Nanobody design against a Paenibacillus DUF952 domain-containing protein

Target sequence: MTIFHFVGQREWDKARGSKCYEPDSLKSEGFIHCCTRIQISGLARRLCEDQPNILLLEMDEALVKKRVIHEDLYGNNQLFPHIYGELNLDAVIGVYTVESAEGDQVTLTPCIDLL

Starting nanobody (VHH): QVQLQESGGGLVQAGGSLRLSCAASERLSSFAAMGWFRQGPGKEREFAAAIYIGSGRAYYADSVKGRFTISRDNDKNTVYLQMNSLKPDDTAVYYCAADRGIPYGSIADENKYDYWGQGTQVTVSS

The site combines helical residues of the target (Ser25, Ser28, Glu29, Leu43, Arg46, Leu47) with loops carrying its His33, Leu73 and Tyr74. The binder's CDR2 initially meets Glu29, Leu73 and Tyr74, while its CDR3 spans the site. Numbering is sequential along each chain, not by an antibody scheme. All structures and outcomes here are computed, not measured. Each round swaps binder residues in the incumbent, the best design so far.

1. With glycine in place of Arg57 and leucine in place of Gly105, predicted affinity falls relative to the starting design. Position 57, in CDR2, stops packing on the target's Leu73. Position 105, in CDR3, trades a backbone hydrogen bond to the target's His33 for contact with its Leu47. Either loss could be responsible, and the starting design stays.

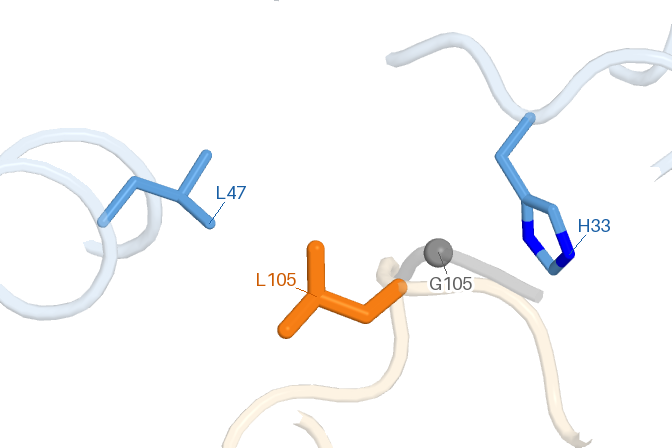
Leucine in place of Gly105 beside the target's His33 and Leu47, with the old residue gray, the new one orange and target residues blue. Dashes in these pictures mark polar contacts in a single prediction; a bond that most other predictions lack is treated as absent in the text.

2. The model suggests that alanine in place of Ser55 and isoleucine in place of Pro103 leave affinity higher than before. Serine touched the target's Tyr74 and hydrogen-bonded to its Leu73 backbone; alanine packs on Leu73 and pairs with it backbone to backbone. Ile103, which unlike proline has an amide hydrogen, replaces packing on Tyr74 with backbone hydrogen bonds to the target's His33 and Tyr74. The binder's Arg57 also gains a salt bridge to the target's Glu71 and a hydrogen bond to its Tyr84. Both swaps carry forward.

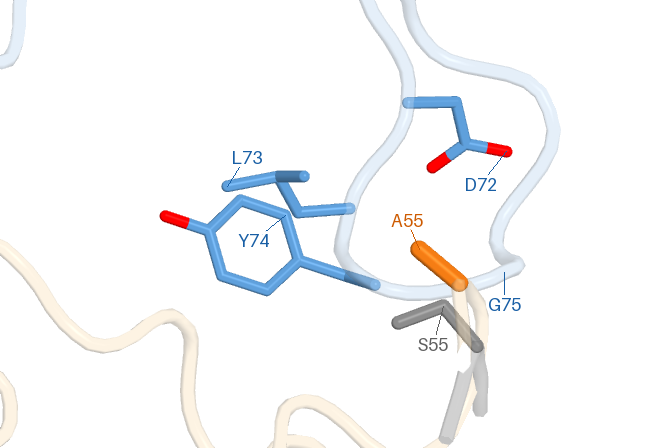
Alanine in place of Ser55, with target residues Asp72 through Gly75.

3. Per the model, binding moves downward with leucine in place of Gly101 and glutamine in place of Lys112. Glycine only grazed the target's Arg46; leucine bonds to it through the backbone and packs on the target's Leu43 and Tyr74. Position 112 goes from no steady contact to brushing Arg46. The binder's Ile103 loses both backbone hydrogen bonds, suggesting that the added bulk shifts CDR3. The incumbent stays.

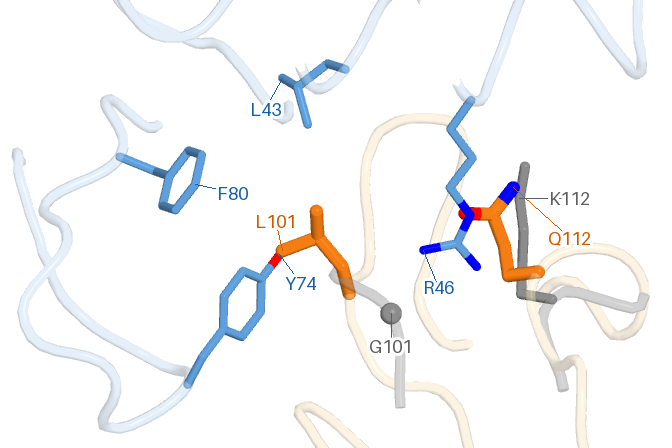
Leucine in place of Gly101 and glutamine in place of Lys112, with the target's Leu43, Arg46, Tyr74 and Phe80.

4. For leucine in place of Gly54, isoleucine in place of Asp99 and tryptophan in place of Ile103, the prediction is a decline from the incumbent. Leu54 packs on the target's Asp72 and Gly75, in a loop that glycine only skimmed, but the binder's Ala55 loses its hold on that loop. Uncharged Ile99 cannot keep aspartate's salt bridge to the target's Arg46. Trp103 packs on the target's His33 and Tyr74 instead of bonding to them. The new packing apparently does not repay the polar losses, and nothing is kept.

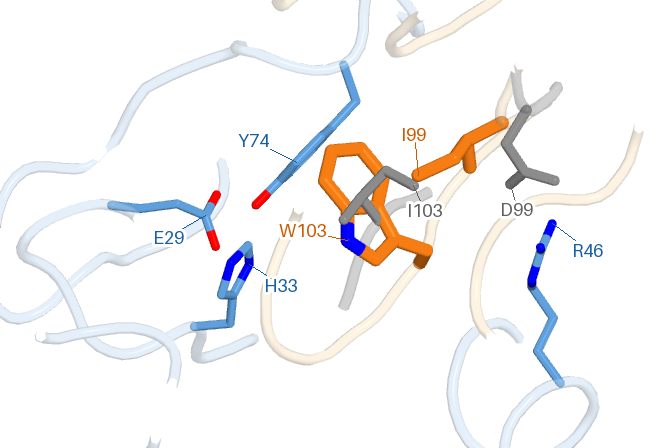
Tryptophan in place of Ile103 and isoleucine in place of Asp99, with the target's Glu29, His33, Arg46 and Tyr74.

5. With serine in place of Ala55 and leucine in place of Gly101, the binder is expected to grip far more loosely than the incumbent. Ser55 still packs on the target's Leu73 but loses the backbone pairing. Leu101 adds packing on the target's Leu43 and Arg46, while backbone bonds vanish from binder Ile103 to target Tyr74 and from binder Gly105 to target His33. As in round 3, CDR3 may be crowded. The incumbent stays.

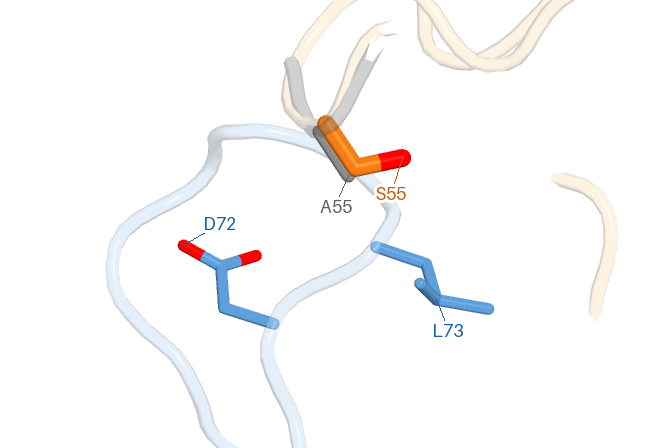
Serine in place of Ala55, with the target's Asp72 and Leu73.

6. Consider arginine in place of Tyr52 and leucine in place of Ile102. Predicted affinity is sharply lowered, and no reliable bound arrangement emerges. Tyr52 had hydrogen-bonded to the target's Glu29 and packed on its Leu73 and Tyr74; Ile102 had lain against its Leu43, Tyr74 and Phe80. Arginine could complement Glu29 in charge but lacks the aromatic ring, a plausible though unisolated cause. Both swaps are dropped.

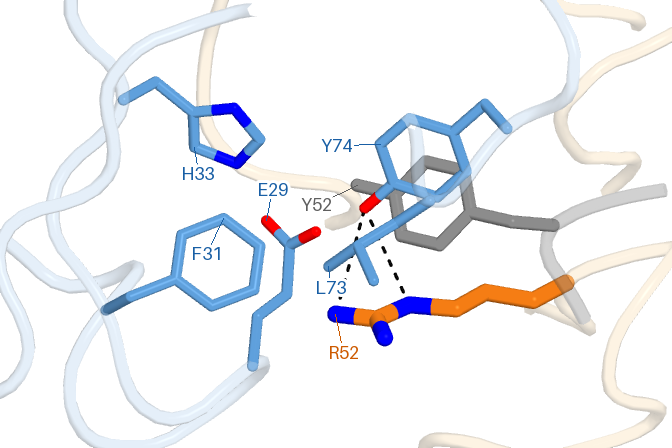
Arginine in place of Tyr52, with the target's Glu29, Phe31, His33, Leu73 and Tyr74.

7. For the variant with serine in place of Gly54, glutamate in place of Arg57 and isoleucine in place of Ser106, computed affinity falls steeply. Its placement is uncertain, so only the old contacts guide interpretation. Gly54 lay close to the target's Leu73 loop. Glutamate would put like charges together where Arg57 paired with the target's Glu71, and isoleucine lacks the hydroxyl that Ser106 can offer the target's Ser28. The incumbent stays.

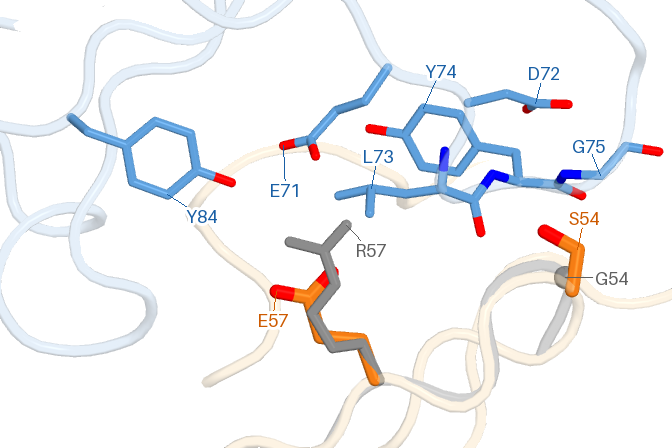
Glutamate in place of Arg57 and serine in place of Gly54, laid onto the earlier design's pose, with target residues Glu71 through Gly75 and Tyr84.

8. The model suggests that asparagine in place of Tyr52 and histidine in place of Gly105 leave affinity lower than before. The shorter Asn52 keeps the target's Leu73 but loses its Glu29 and Tyr74. His105, like leucine earlier, exchanges the backbone bond to the target's His33 for packing on its Leu47, hinting that a bulky side chain here displaces the loop. Neither swap is kept.

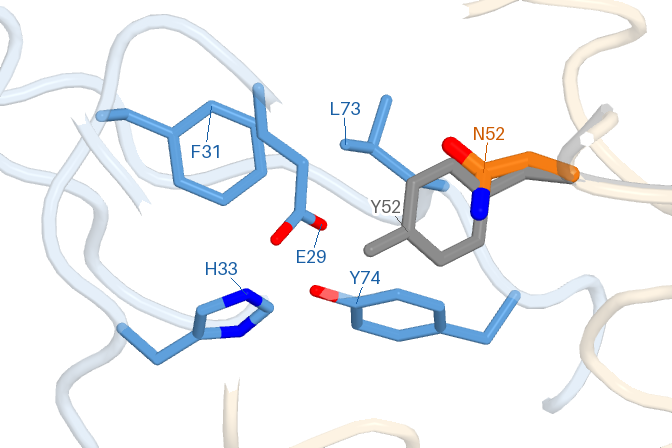
Asparagine in place of Tyr52, with the target's Glu29, Phe31, His33, Leu73 and Tyr74.

9. Per the model, binding moves far downward with lysine in place of Arg57, tryptophan in place of Tyr104 and glycine in place of Ala108. Lysine keeps the charge, yet merely packs on the target's Leu73, losing the links to its Glu71 and Tyr84. Trp104 fills tyrosine's pocket among the target's Phe6, His33, Cys34, Leu43 and Leu47, but without the hydrogen bonds to its His5 and to the Phe6 and His33 backbones. Position 108 skims the target's Ser28 either way. Similar chemistry seems insufficient when hydrogen bonds are lost, and the incumbent stays.

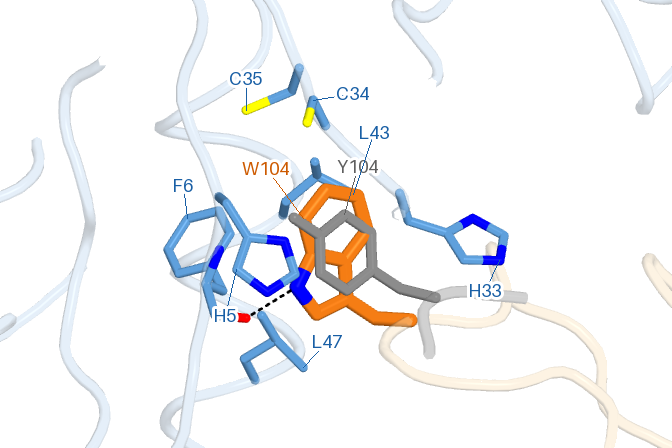
Tryptophan in place of Tyr104, with the target's His5, Phe6, His33, Cys34, Cys35, Leu43 and Leu47.

10. For serine in place of Ala55, leucine in place of Gly101 and glycine in place of Ile103, the prediction is an improvement over the incumbent. Ser55 keeps the backbone pairing with the target's Leu73 and adds another hydrogen bond to it. Leu101 packs on the target's Leu43 and Arg46, and Gly103 retains the backbone bond to its Tyr74, though not to His33. The binder's Tyr52 now bonds to His33, while its Tyr104 leaves His33 and bonds to the target's Gln51. Only Gly103 separates this variant from round 5, so glycine makes the difference in this setting, perhaps by giving the loop room to seat Leu101. All three swaps carry forward.

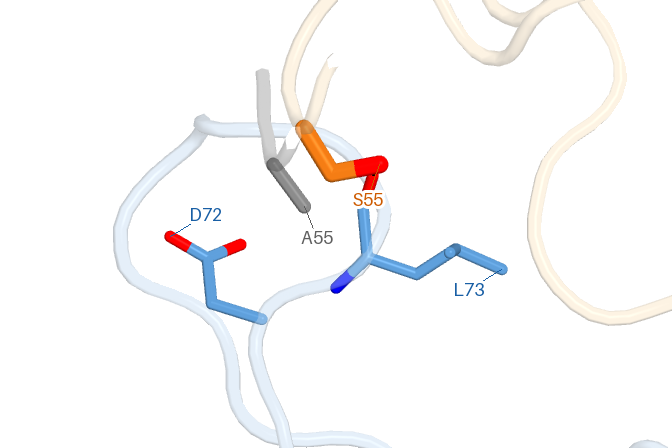
Serine in place of Ala55, with the target's Asp72 and Leu73.

11. With proline in place of Tyr59 and leucine in place of Gly103, the binder is expected to hold much more loosely, and the model finds no dependable pose. Tyr59 had packed on the target's Glu29, and Gly103 had bonded to its Tyr74. Proline may distort the end of CDR2, or leucine may restore crowding beside the binder's Leu101. Both are dropped.

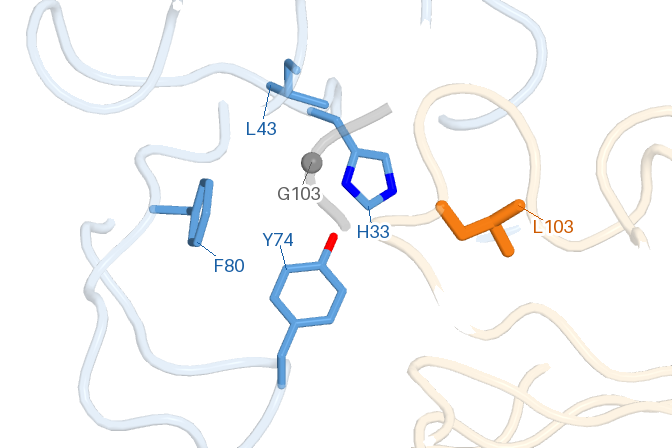
Leucine in place of Gly103, laid onto the earlier design's pose, with the target's His33, Leu43, Tyr74 and Phe80.

12. Consider glycine in place of Tyr59 and tyrosine in place of Ser106. Predicted affinity is greatly lowered. Gly59 scarcely reaches the target's Glu29, on which the ring had rested. Tyr106 reaches the target's His5 and His33 but gives up serine's contact with its Asp24 and hydrogen bond to its Ser28. The binder's Ser55 also loses its backbone pairing, suggesting a shift across the interface. The incumbent stays.

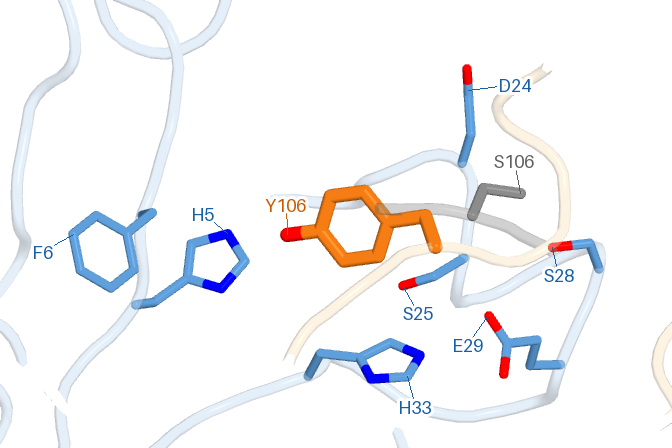
Tyrosine in place of Ser106, with the target's His5, Phe6, Asp24, Ser25, Ser28, Glu29 and His33.

13. With phenylalanine in place of Tyr52 and tyrosine in place of Asp99, computed affinity falls sharply. Phe52 still packs on the target's Leu73 and Tyr74 but, lacking a hydroxyl, loses the hydrogen bonds to its Glu29 and His33. Asp99 only brushed the target's Arg46 in the incumbent, and Tyr99 has no steady contact. The missing hydroxyl is the likelier cause. Neither swap is kept.

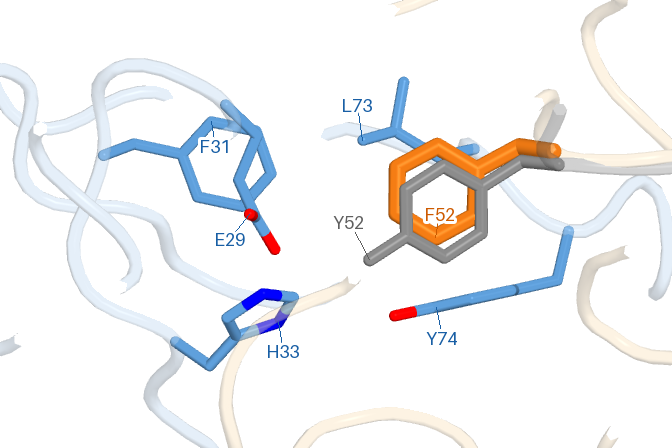
Phenylalanine in place of Tyr52, with the target's Glu29, Phe31, His33, Leu73 and Tyr74.

14. The model suggests that tyrosine in place of Asp99 and methionine in place of Ile102 leave affinity higher than before. Tyr99 again has no lasting contact. The longer, more flexible Met102 keeps isoleucine's packing on the target's Tyr74 and Phe80 and adds its Asn76. That may explain the gain, though neither swap is tested alone. Tyr99 being tolerated here strengthens the suspicion of Phe52 in round 13. Both swaps carry forward.

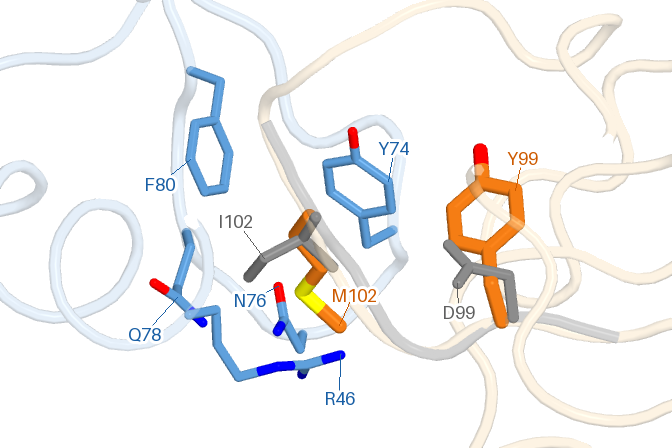
Methionine in place of Ile102 and tyrosine in place of Asp99, with the target's Arg46, Tyr74, Asn76, Gln78 and Phe80.

15. Per the model, binding moves far downward with proline in place of Ala32, proline in place of Tyr52 and serine in place of Gly103. No trustworthy complex results. All three original residues, one from each CDR, met the target's Tyr74. The prolines may reshape their loops, and Pro52 cannot supply tyrosine's hydrogen bonds. The incumbent stays.

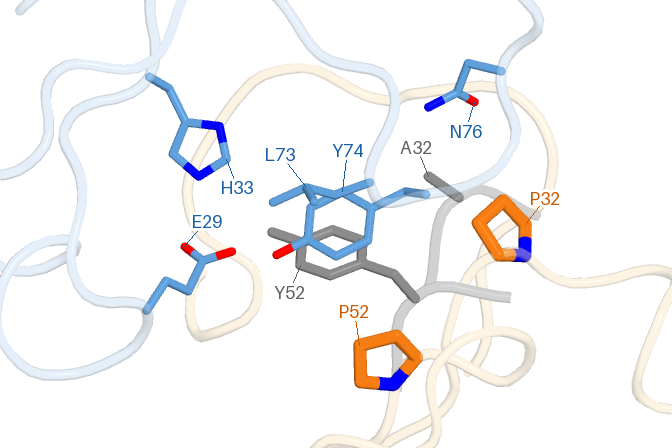
Proline in place of both Tyr52 and Ala32, with the target's Glu29, His33, Leu73, Tyr74 and Asn76.

16. For arginine in place of Tyr52, isoleucine in place of Arg57 and tyrosine in place of Leu101, the prediction is a steep decline, with the binding position unresolved. The swaps remove the tyrosine that bonded to the target's Glu29 and His33, the charge paired with its Glu71, and the leucine fitted against its Leu43, Arg46 and Leu47. Any of these could matter, and none of the swaps is kept.

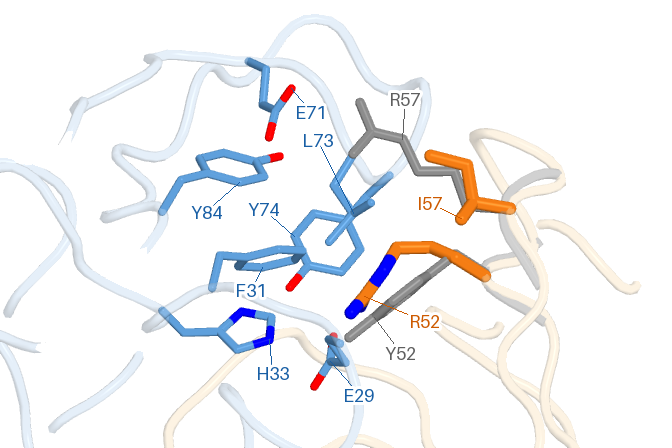
Arginine in place of Tyr52 and isoleucine in place of Arg57, laid onto the earlier design's pose, with the target's Glu29, Phe31, His33, Glu71, Leu73, Tyr74 and Tyr84.

The best design overall comes from round 14: QVQLQESGGGLVQAGGSLRLSCAASERLSSFAAMGWFRQGPGKEREFAAAIYIGSGRAYYADSVKGRFTISRDNDKNTVYLQMNSLKPDDTAVYYCAAYRLMGYGSIADENKYDYWGQGTQVTVSS

It differs from the start at Tyr99, Leu101, Met102 and Gly103. It is predicted to bind far better, with a confidently modelled interface.

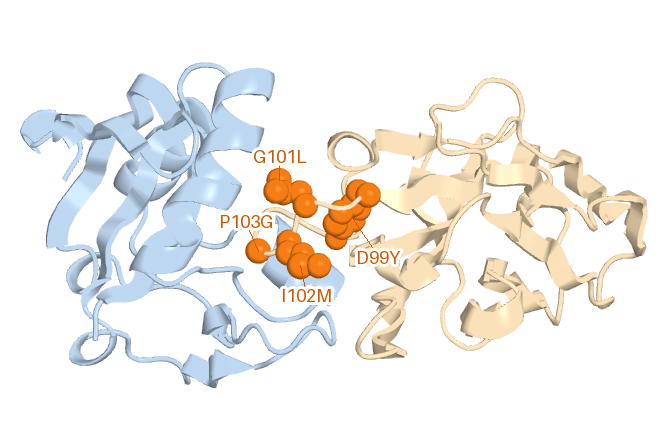
The whole final complex, with the target pale blue, the binder pale orange and side chains that differ from the start as orange spheres.

In and around CDR2, the predictions favor tyrosine at 52, with its ring on the target's Leu73 and Tyr74 and its hydroxyl available to Glu29 and His33. They also favor a small residue at 55 against the target's Leu73, arginine at 57 for its Glu71 and Tyr84, and tyrosine at 59 over its Glu29.

In CDR3 they favor leucine at 101 on the target's Leu43, Arg46 and Leu47, provided glycine accompanies it at 103, and methionine at 102 against the target's Tyr74, Asn76 and Phe80. The binder's Tyr104 meets the target's Phe6, Leu47 and Gln51, and its Ser106, Ile107 and Asp114 supply polar links to the target's Ser28, Glu29 and Arg46, respectively.

The predictions disfavor replacing the binder's Tyr52, Arg57 or Tyr59, enlarging its Gly105 or Ser106, and trading hydrogen bonds for bulk, although each of these warnings rests on swaps made in combination.